Reading a nanobody interface on a flavodoxin-like protein, one trial at a time

Our target is a protein with a flavodoxin-like domain from the bacterium Holdemania; the sequence shown may be only one domain of it. The binder is a nanobody, a single antibody domain that reaches its target mainly through three loops, CDR1, CDR2 and CDR3. Everything here, structures and binding outcomes alike, is computed, and nothing has been measured. Whether any of these designs really binds is unknown.

The target sequence: MKISIVYQSLTGNTRQLAEAVQAVLPSEMLFYIGTPDAEALKADLIFVGSWTDKGLFSQPMLDFLAQCHNKSLALFATCGFGQAEEYYQAILQRTAAKIPADNLILASFACQGRMHESVKQRYQTMQAKEPDNPRWTSLLENYDSALSHPDNTDLQRCQQFARDVLTKIK

The site combines helices and loops. On one side are the loop residues D53, K54 and G55. In the middle is a greasy patch, F81, Y87 and A90, with R94 nearby. On the other side, P134, R135, W136, S138, L139 and E141 offer both charge and hydrophobic surface, with R122, Y123 and M126 close by.

The starting nanobody: EVKLVESGGGLVQPGGSLRLSCAASGSDFLFMVMGWYRQTPGKQRDLVADILLSLRANYGDSVKGRFTISRDNTKNTVYLQMNSLKPEDTAVYYCYGMGDDLDDYWGQGTQVTVSS

Co-folded model of the target and the binder:
Amino acid sequence: MKISIVYQSLTGNTRQLAEAVQAVLPSEMLFYIGTPDAEALKADLIFVGSWTDKGLFSQPMLDFLAQCHNKSLALFATCGFGQAEEYYQAILQRTAAKIPADNLILASFACQGRMHESVKQRYQTMQAKEPDNPRWTSLLENYDSALSHPDNTDLQRCQQFARDVLTKIK
Amino acid sequence: EVKLVESGGGLVQPGGSLRLSCAASGSDFLFMVMGWYRQTPGKQRDLVADILLSLRANYGDSVKGRFTISRDNTKNTVYLQMNSLKPEDTAVYYCYGMGDDLDDYWGQGTQVTVSS
Repeated sequence: MKISIVYQSLTGNTRQLAEAVQAVLPSEMLFYIGTPDAEALKADLIFVGSWTDKGLFSQPMLDFLAQCHNKSLALFATCGFGQAEEYYQAILQRTAAKIPADNLILASFACQGRMHESVKQRYQTMQAKEPDNPRWTSLLENYDSALSHPDNTDLQRCQQFARDVLTKIK
Repeated sequence: EVKLVESGGGLVQPGGSLRLSCAASGSDFLFMVMGWYRQTPGKQRDLVADILLSLRANYGDSVKGRFTISRDNTKNTVYLQMNSLKPEDTAVYYCYGMGDDLDDYWGQGTQVTVSS
């Protein structure tokens, strides 16, 4: 059994999840860990992880998933919005719908992740333009809550997700 | 292209209720801030309510406690339940959406009239 972990990370959030997955895999099964690459397609099971963009995995990850055929896949993601299970499931389902149908998606996982400081700056700029609009305060509160994510609980849940996937491939 | 289509406006007596609906098409509805603004002649559009993905709803001070915004992500629809209506709630109500780029999208508006 050969396993690949393929991920893309902008701020390190998705890398943390990828490393959490790696930590629970038998080292002899790990064939590839890194960014999208055709070499990763030689594996039987591929963990595919991405930050999210407009409700989907990143375009480089969508391009990689389009090349997957007859694979077992496990999807993981980070998103800037917290306590958003319905939203996380929508991202994972929309991403899954873009994957060639001959693949088997064994499980999926998502959690909150830290957002880049430029997001805070944009919200603050808009708040200055609309100081009476409570929307910007709500978005800034979410930004602040995201700063500590992925946290230890998120990483432990990600590891359990990976262990659960391993029980399905025997 | 995002399109927003409102319905549910009309004439109502003070103390009455109305429910506005806004159907979004051709959009990534789940990833948009959705909401309602209202406008009376000669004034700027004022925020009535919005709802940010899975975050809590926000309300303008004059409608807090009387109006409730909700969204149905399976129908790409946002609702505004308006209770305890007052003559000062008379306005054109506009459905509003904001995408990730902070671009604004507007419906055509629906008239709500509360007769005294």

Residues are numbered straight along each chain, not by an antibody scheme. Each trial changes the current lead, and an edit is kept only if the prediction improves.

Trial 1. In the D50H variant, recognition of the target is predicted to be poorer than in the current lead, so the lead stays. D50 sits in the binder's CDR2, where its negative charge forms a salt bridge with the target's R135. The model cannot place H50 reliably, so its new contacts can't be read. A likely reason is that histidine brings no negative charge to meet the arginine.

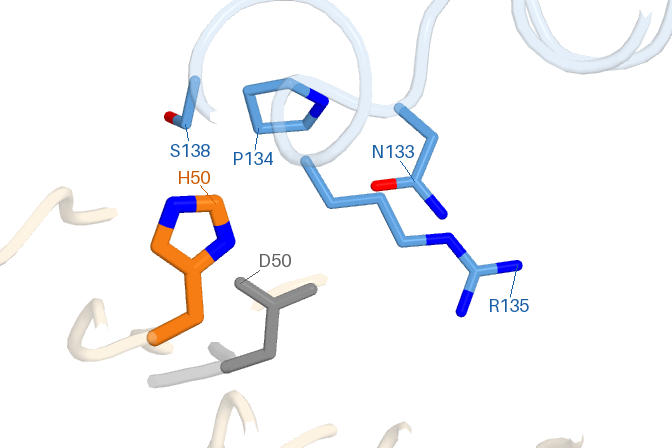
Close-up of D50H, old side chain gray, new one orange, and target residues N133, P134, R135 and S138 blue. Each close-up shows one of several predicted models, with close polar atoms joined by dashes; the text counts only contacts that most of the models share.

Trial 2. The sequence containing L52A is predicted to bind the target more loosely, and the edit is dropped. L52, also in CDR2, rests its greasy side chain against the target's R135, S138 and L139. Again the variant has no dependable modelled position. Alanine is much smaller, so it probably covers less of that surface.

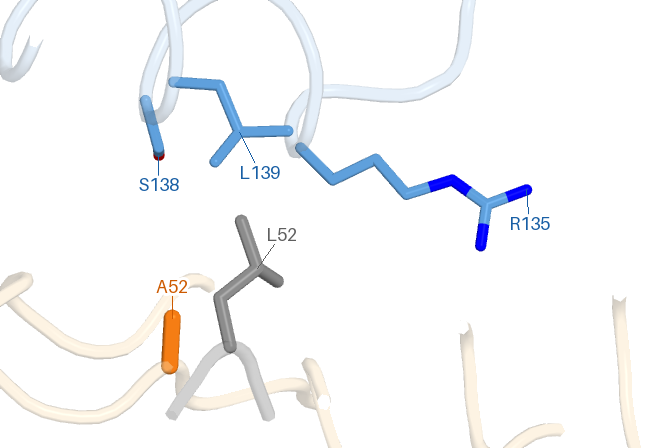
Close-up of L52A with target residues R135, S138 and L139.

Trial 3. Scoring D50N suggests poorer binding to the target, so the lead is unchanged. We are back at the salt bridge with R135. Asparagine is close to aspartate in size and still polar, but it is neutral. The placement is once more too uncertain to interpret, though the result fits the idea that charge matters here, not just polarity.

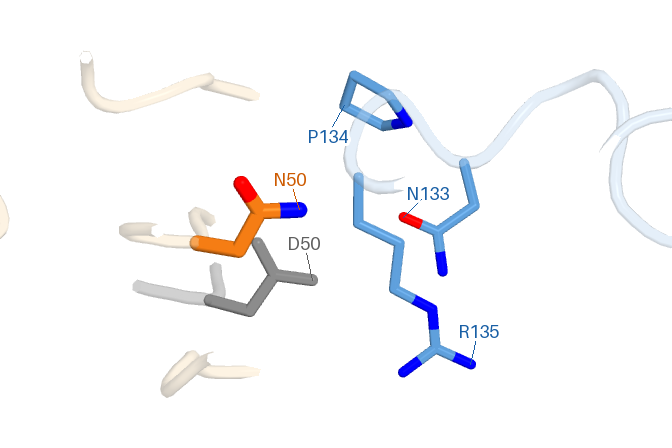
Close-up of D50N with target residues N133, P134 and R135.

Trial 4. Following F29P + M32A, the target is expected to be bound far better than by the current lead, and both edits are carried forward. Neither original CDR1 side chain had a steady contact. Now P29 lightly meets K54 and R94, and A32 lightly meets F81. Nearby, D28 pairs with K98 and its backbone hydrogen-bonds to R94, while L30 reaches G55; F31 gives up G55, Y87 and R94. The loop seems to have settled differently, but the contacts don't say which edit deserves the credit.

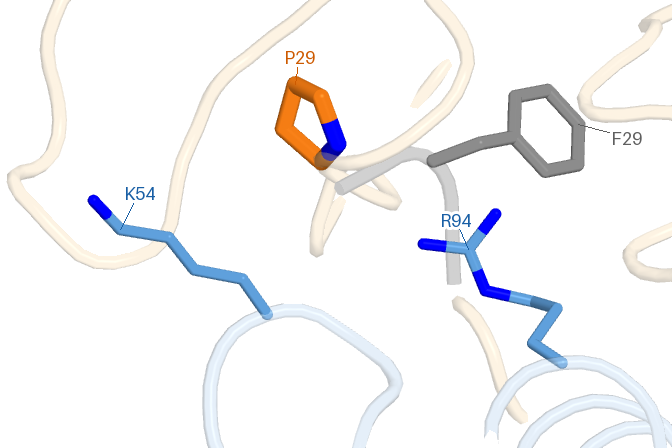
Close-up of F29P, with the old binder laid onto the new pose and target residues K54 and R94.

Trial 5. In the R56S variant, recognition of the target is predicted to be far poorer than in the current lead, so R56 stays. This CDR2 arginine forms a salt bridge with the target's E141 and both touches and hydrogen-bonds to S138. S56 keeps only a faint contact with S138. The likely cost is the positive charge facing E141, which a short, neutral serine cannot supply.

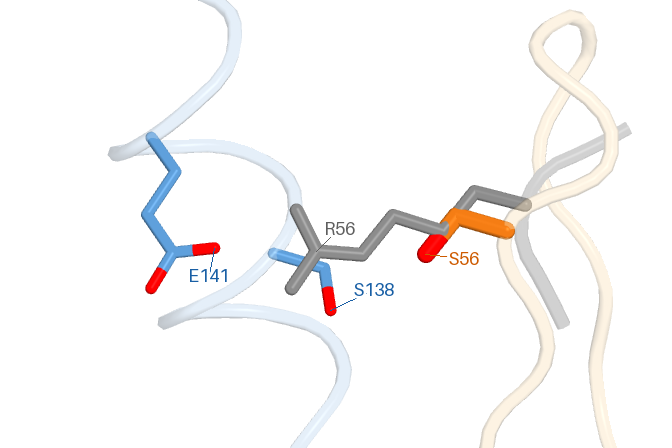
Close-up of R56S with target residues S138 and E141.

Trial 6. The sequence containing G99D is predicted to bind the target more tightly, and it becomes the current lead. G99, in CDR3, had no steady contact. D99 just reaches K54, and its neighbor D101 now forms a salt bridge with that lysine. Added negative charge near K54 plausibly helps, even though D100 now lies close to the target's like-charged D53.

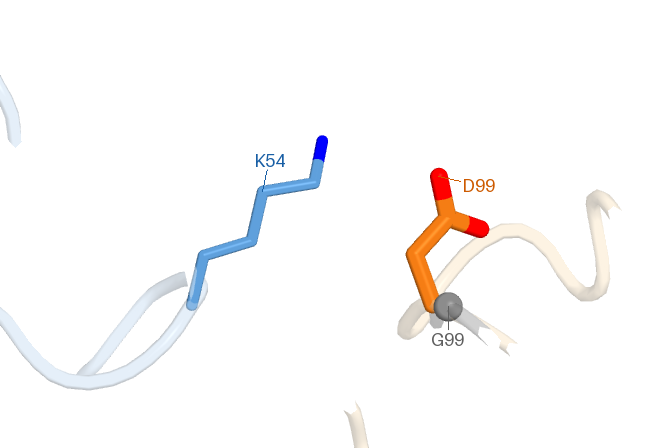
Close-up of G99D with target residue K54.

Trial 7. Scoring L52I + L53F suggests poorer binding to the target, and neither edit is kept. The direct contacts hardly explain it: position 52 still meets F81, S138 and L139, and position 53 still meets F81 and Y87. L55 even gains Q83 and A84. Elsewhere, N73 loses its contacts with E86, which may contribute. The pair cannot be split into separate effects.

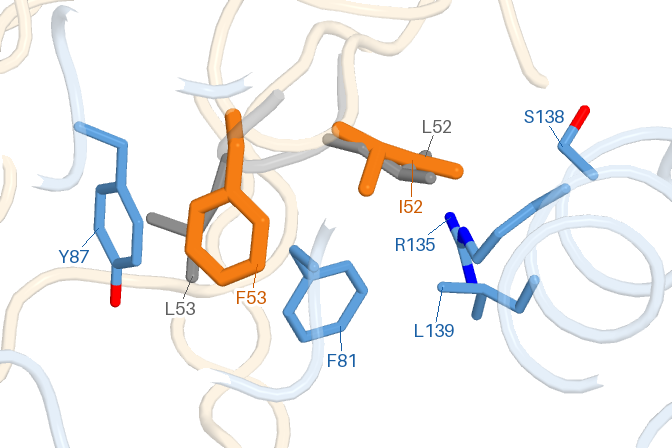
Close-up of L52I and L53F with target residues F81, Y87, R135, S138 and L139.

Trial 8. Following D28W + D50W, the target is expected to be bound far worse than by the current lead, so both are dropped. W28 swaps a backbone hydrogen bond to R94 for contact with its side chain. W50 lies against P134 and R135 but gives up the salt bridge. Losing that negative charge is a plausible part of the damage, though the edits came together and their shares are unknown.

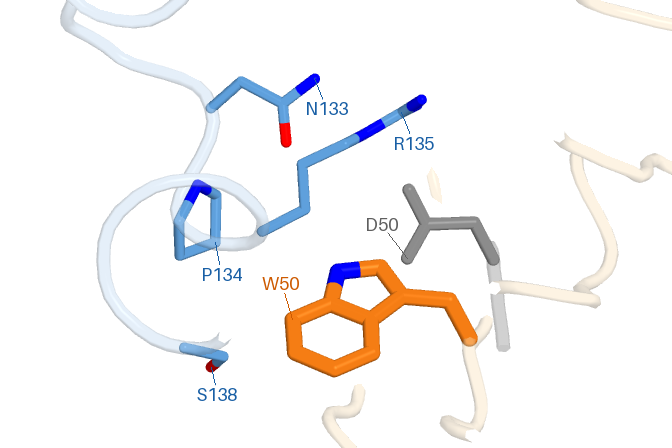
Close-up of D50W with target residues N133, P134, R135 and S138.

Trial 9. In the D100Y variant, recognition of the target is predicted to be poorer than in the current lead, which stands. In CDR3, the D100 side chain hydrogen-bonds to the backbone of K54, despite lying near D53. Y100 rests on K54 and hydrogen-bonds to Y87 instead. Those look like fair replacements, but the negative charge beside the lysine is gone, and contacts made by L30 and N73 are lost too.

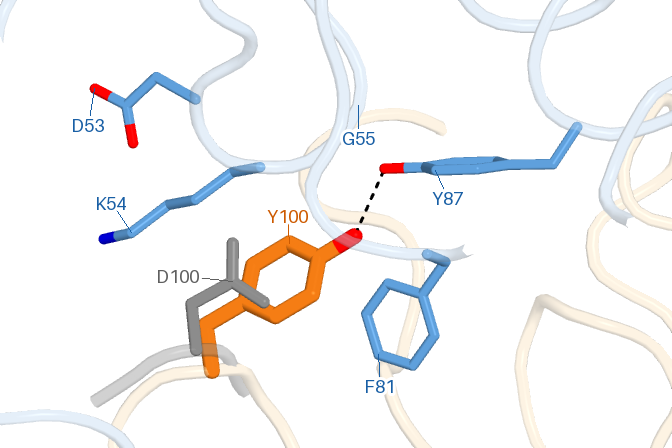
Close-up of D100Y with target residues D53, K54, G55, F81 and Y87.

Trial 10. The sequence containing D28G is predicted to bind the target with essentially unchanged tightness, so the lead is kept. The main contact at this CDR1 position is a hydrogen bond from the binder's backbone to R94, and G28 still makes it. That probably explains why removing the side chain costs so little.

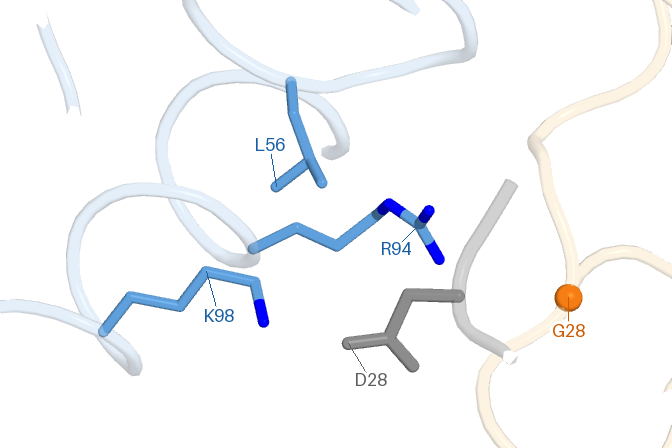
Close-up of D28G with target residues L56, R94 and K98.

Trial 11. Scoring N58S + L102I suggests far poorer binding to the target, and the lead stays. In CDR2, N58 touches P134 and hydrogen-bonds to S138; S58 keeps the first contact and loses the second. In CDR3, I102 retains R122, Y123 and W136 and adds M126. The missing hydrogen bond is the clearer loss, but the pair doesn't prove it is the cause.

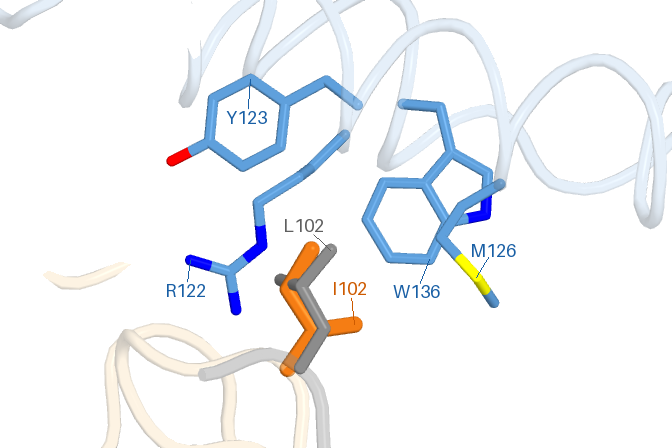
Close-up of L102I with target residues R122, Y123, M126 and W136.

Trial 12. Following L53P, the target is expected to be bound far better than by the current lead, and P53 is carried forward. Strikingly, P53 touches the same two residues as L53 did, F81 and Y87. Around it, L30 gains A90, V33 gains L139 and S54 gains Q83. Proline is stiffer than leucine, so it may steady the CDR2 loop, but the contacts alone don't account for so large a gain.

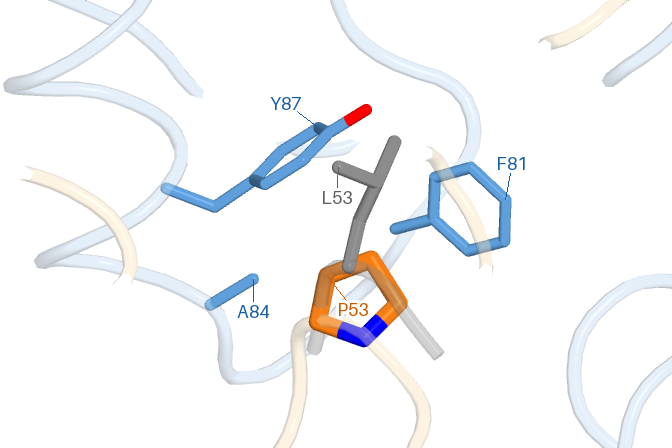
Close-up of L53P with target residues F81, A84 and Y87.

Trial 13. In the L30I + R56G variant, recognition of the target is predicted to be far poorer than in the current lead, so neither edit is kept. I30 still covers G55, Y87, A90 and R94 and adds I91, but its backbone hydrogen bond to K54 disappears. G56 has no side chain to reach E141 or S138. Loss of the arginine's charge is a likely contributor, in line with R56S, though this trial alone can't separate the two.

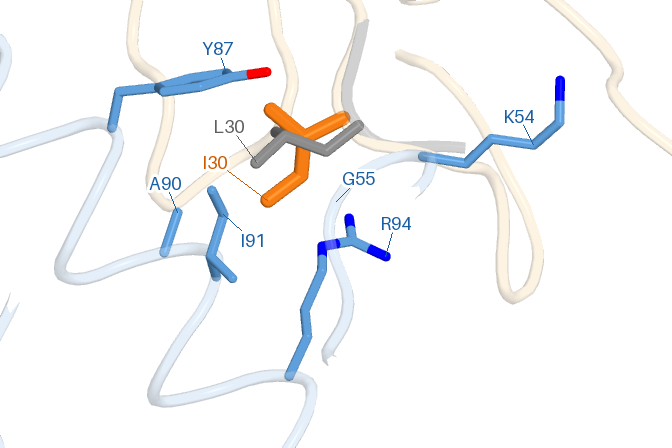
Close-up of L30I with target residues K54, G55, Y87, A90, I91 and R94.

Trial 14. The sequence containing P29S is predicted to bind the target about as tightly as the current lead, which is retained. P29 rests on K54, while S29 only grazes K54 and R94. Meanwhile D28 pairs with K98, and N73 hydrogen-bonds to E86. These gains may offset the weaker contact, and proline itself does not look essential here in this lead.

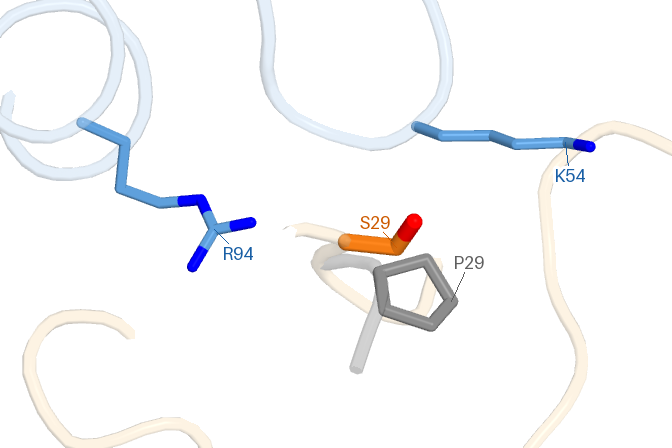
Close-up of P29S with target residues K54 and R94.

Trial 15. Scoring L30I suggests unchanged binding to the target, so the lead remains. I30 keeps the backbone hydrogen bond to K54 and the contacts with G55, Y87, A90 and R94. Isoleucine is as greasy as leucine and similar in size, which fits the result. It also makes R56G the likelier source of the harm in the earlier pair.

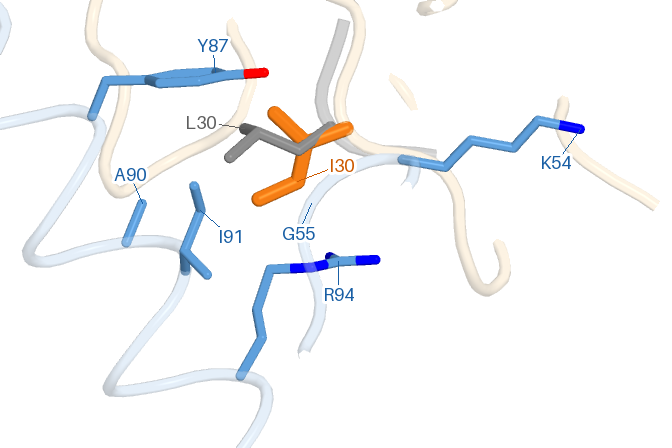
Close-up of L30I on its own, with target residues K54, G55, Y87, A90, I91 and R94.

Trial 16. Following M98L, the target is expected to be bound about as well as by the current lead, so M98 stays. In CDR3, M98 touches R135 and W136; L98 keeps only W136. Both side chains are hydrophobic, and holding on to the tryptophan may be enough.

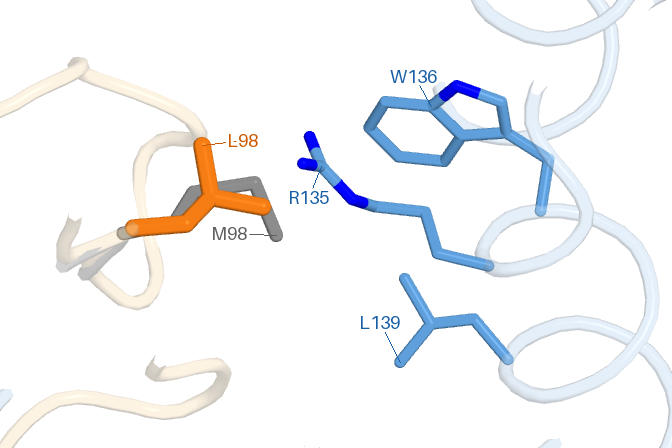
Close-up of M98L with target residues R135, W136 and L139.

Trial 17. In the M98W + D100R variant, recognition of the target is predicted to be poorer than in the current lead, and both edits are dropped. W98 gives up R135 but meets Y123, W136 and L139. R100 loses D100's contacts with K54 and brings a positive charge close to the target's R122. That repulsion is a plausible cost, but the two effects are not separated.

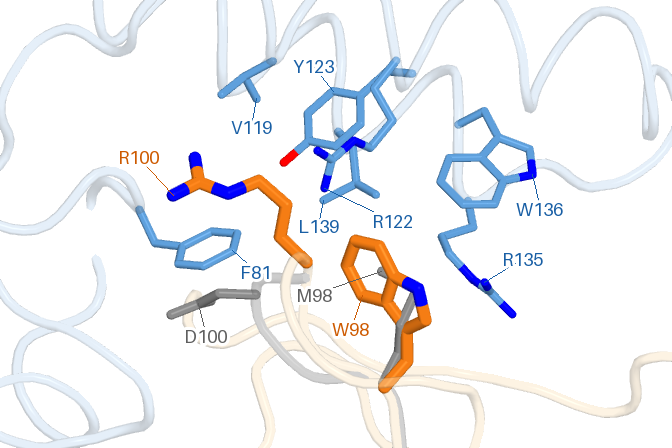
Close-up of D100R and M98W with target residues F81, V119, R122, Y123, R135, W136 and L139.

Trial 18. The sequence containing F31W is predicted to bind the target with much the same tightness, so the lead keeps F31. This CDR1 phenylalanine only brushes Y87; in the variant, the backbone at W31 hydrogen-bonds to Y87. D28 gains a salt bridge with R94, while M98 loses R135. A bigger aromatic ring seems to find little extra to hold.

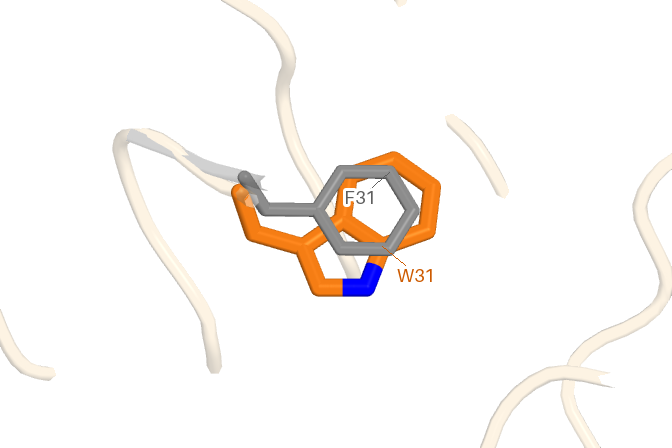
Close-up of F31W, where no target residue is close enough to be drawn.

The overall best is therefore the lead set by L53P, which carries F29P, M32A, G99D and L53P. It is predicted to bind far better than the starting design.

The final nanobody: EVKLVESGGGLVQPGGSLRLSCAASGSDPLFAVMGWYRQTPGKQRDLVADILPSLRANYGDSVKGRFTISRDNTKNTVYLQMNSLKPEDTAVYYCYGMDDDLDDYWGQGTQVTVSS

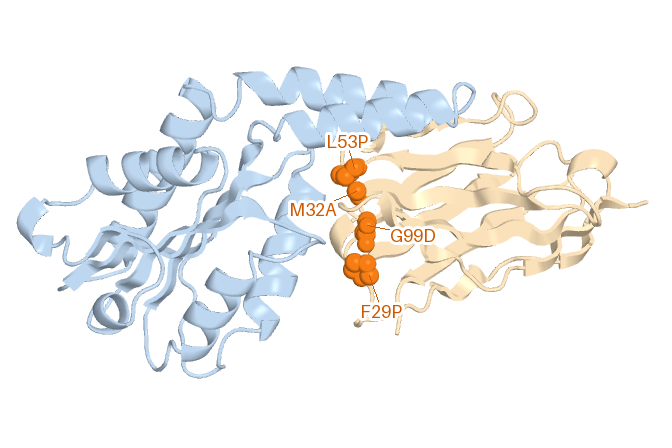
The whole final complex, target pale blue and binder pale orange, with the side chains that differ from the start as orange spheres.

What does this target want from a binder? The predictions favor matching its charges first. Keep an acid at binder position 50 for R135: histidine and asparagine both fall short, and so does tryptophan in a pair. Keep arginine at 56 for E141 and S138; serine is much worse, and glycine fares badly in a pair. Near K54, an acid at 99 helps and an acid at 100 is preferred to tyrosine, while arginine at 100 is suspect.

Next comes shape and grease. Position 52 needs more bulk than alanine; isoleucine there remains unresolved. Proline is the clear favorite over leucine at 53, against F81 and Y87. Position 30 accepts leucine or isoleucine, and 98 accepts methionine or leucine facing W136. Asparagine at 58 is the cautious choice for P134 and S138, since its replacement was tried only alongside L102I.

CDR1 is more forgiving at some positions: glycine at 28, serine at 29 and tryptophan at 31 each leave the prediction about level. The large gain from F29P + M32A still belongs to the pair. Above all, avoid trading a matched charge for mere contact: a new side chain can touch the target and still be predicted to bind worse.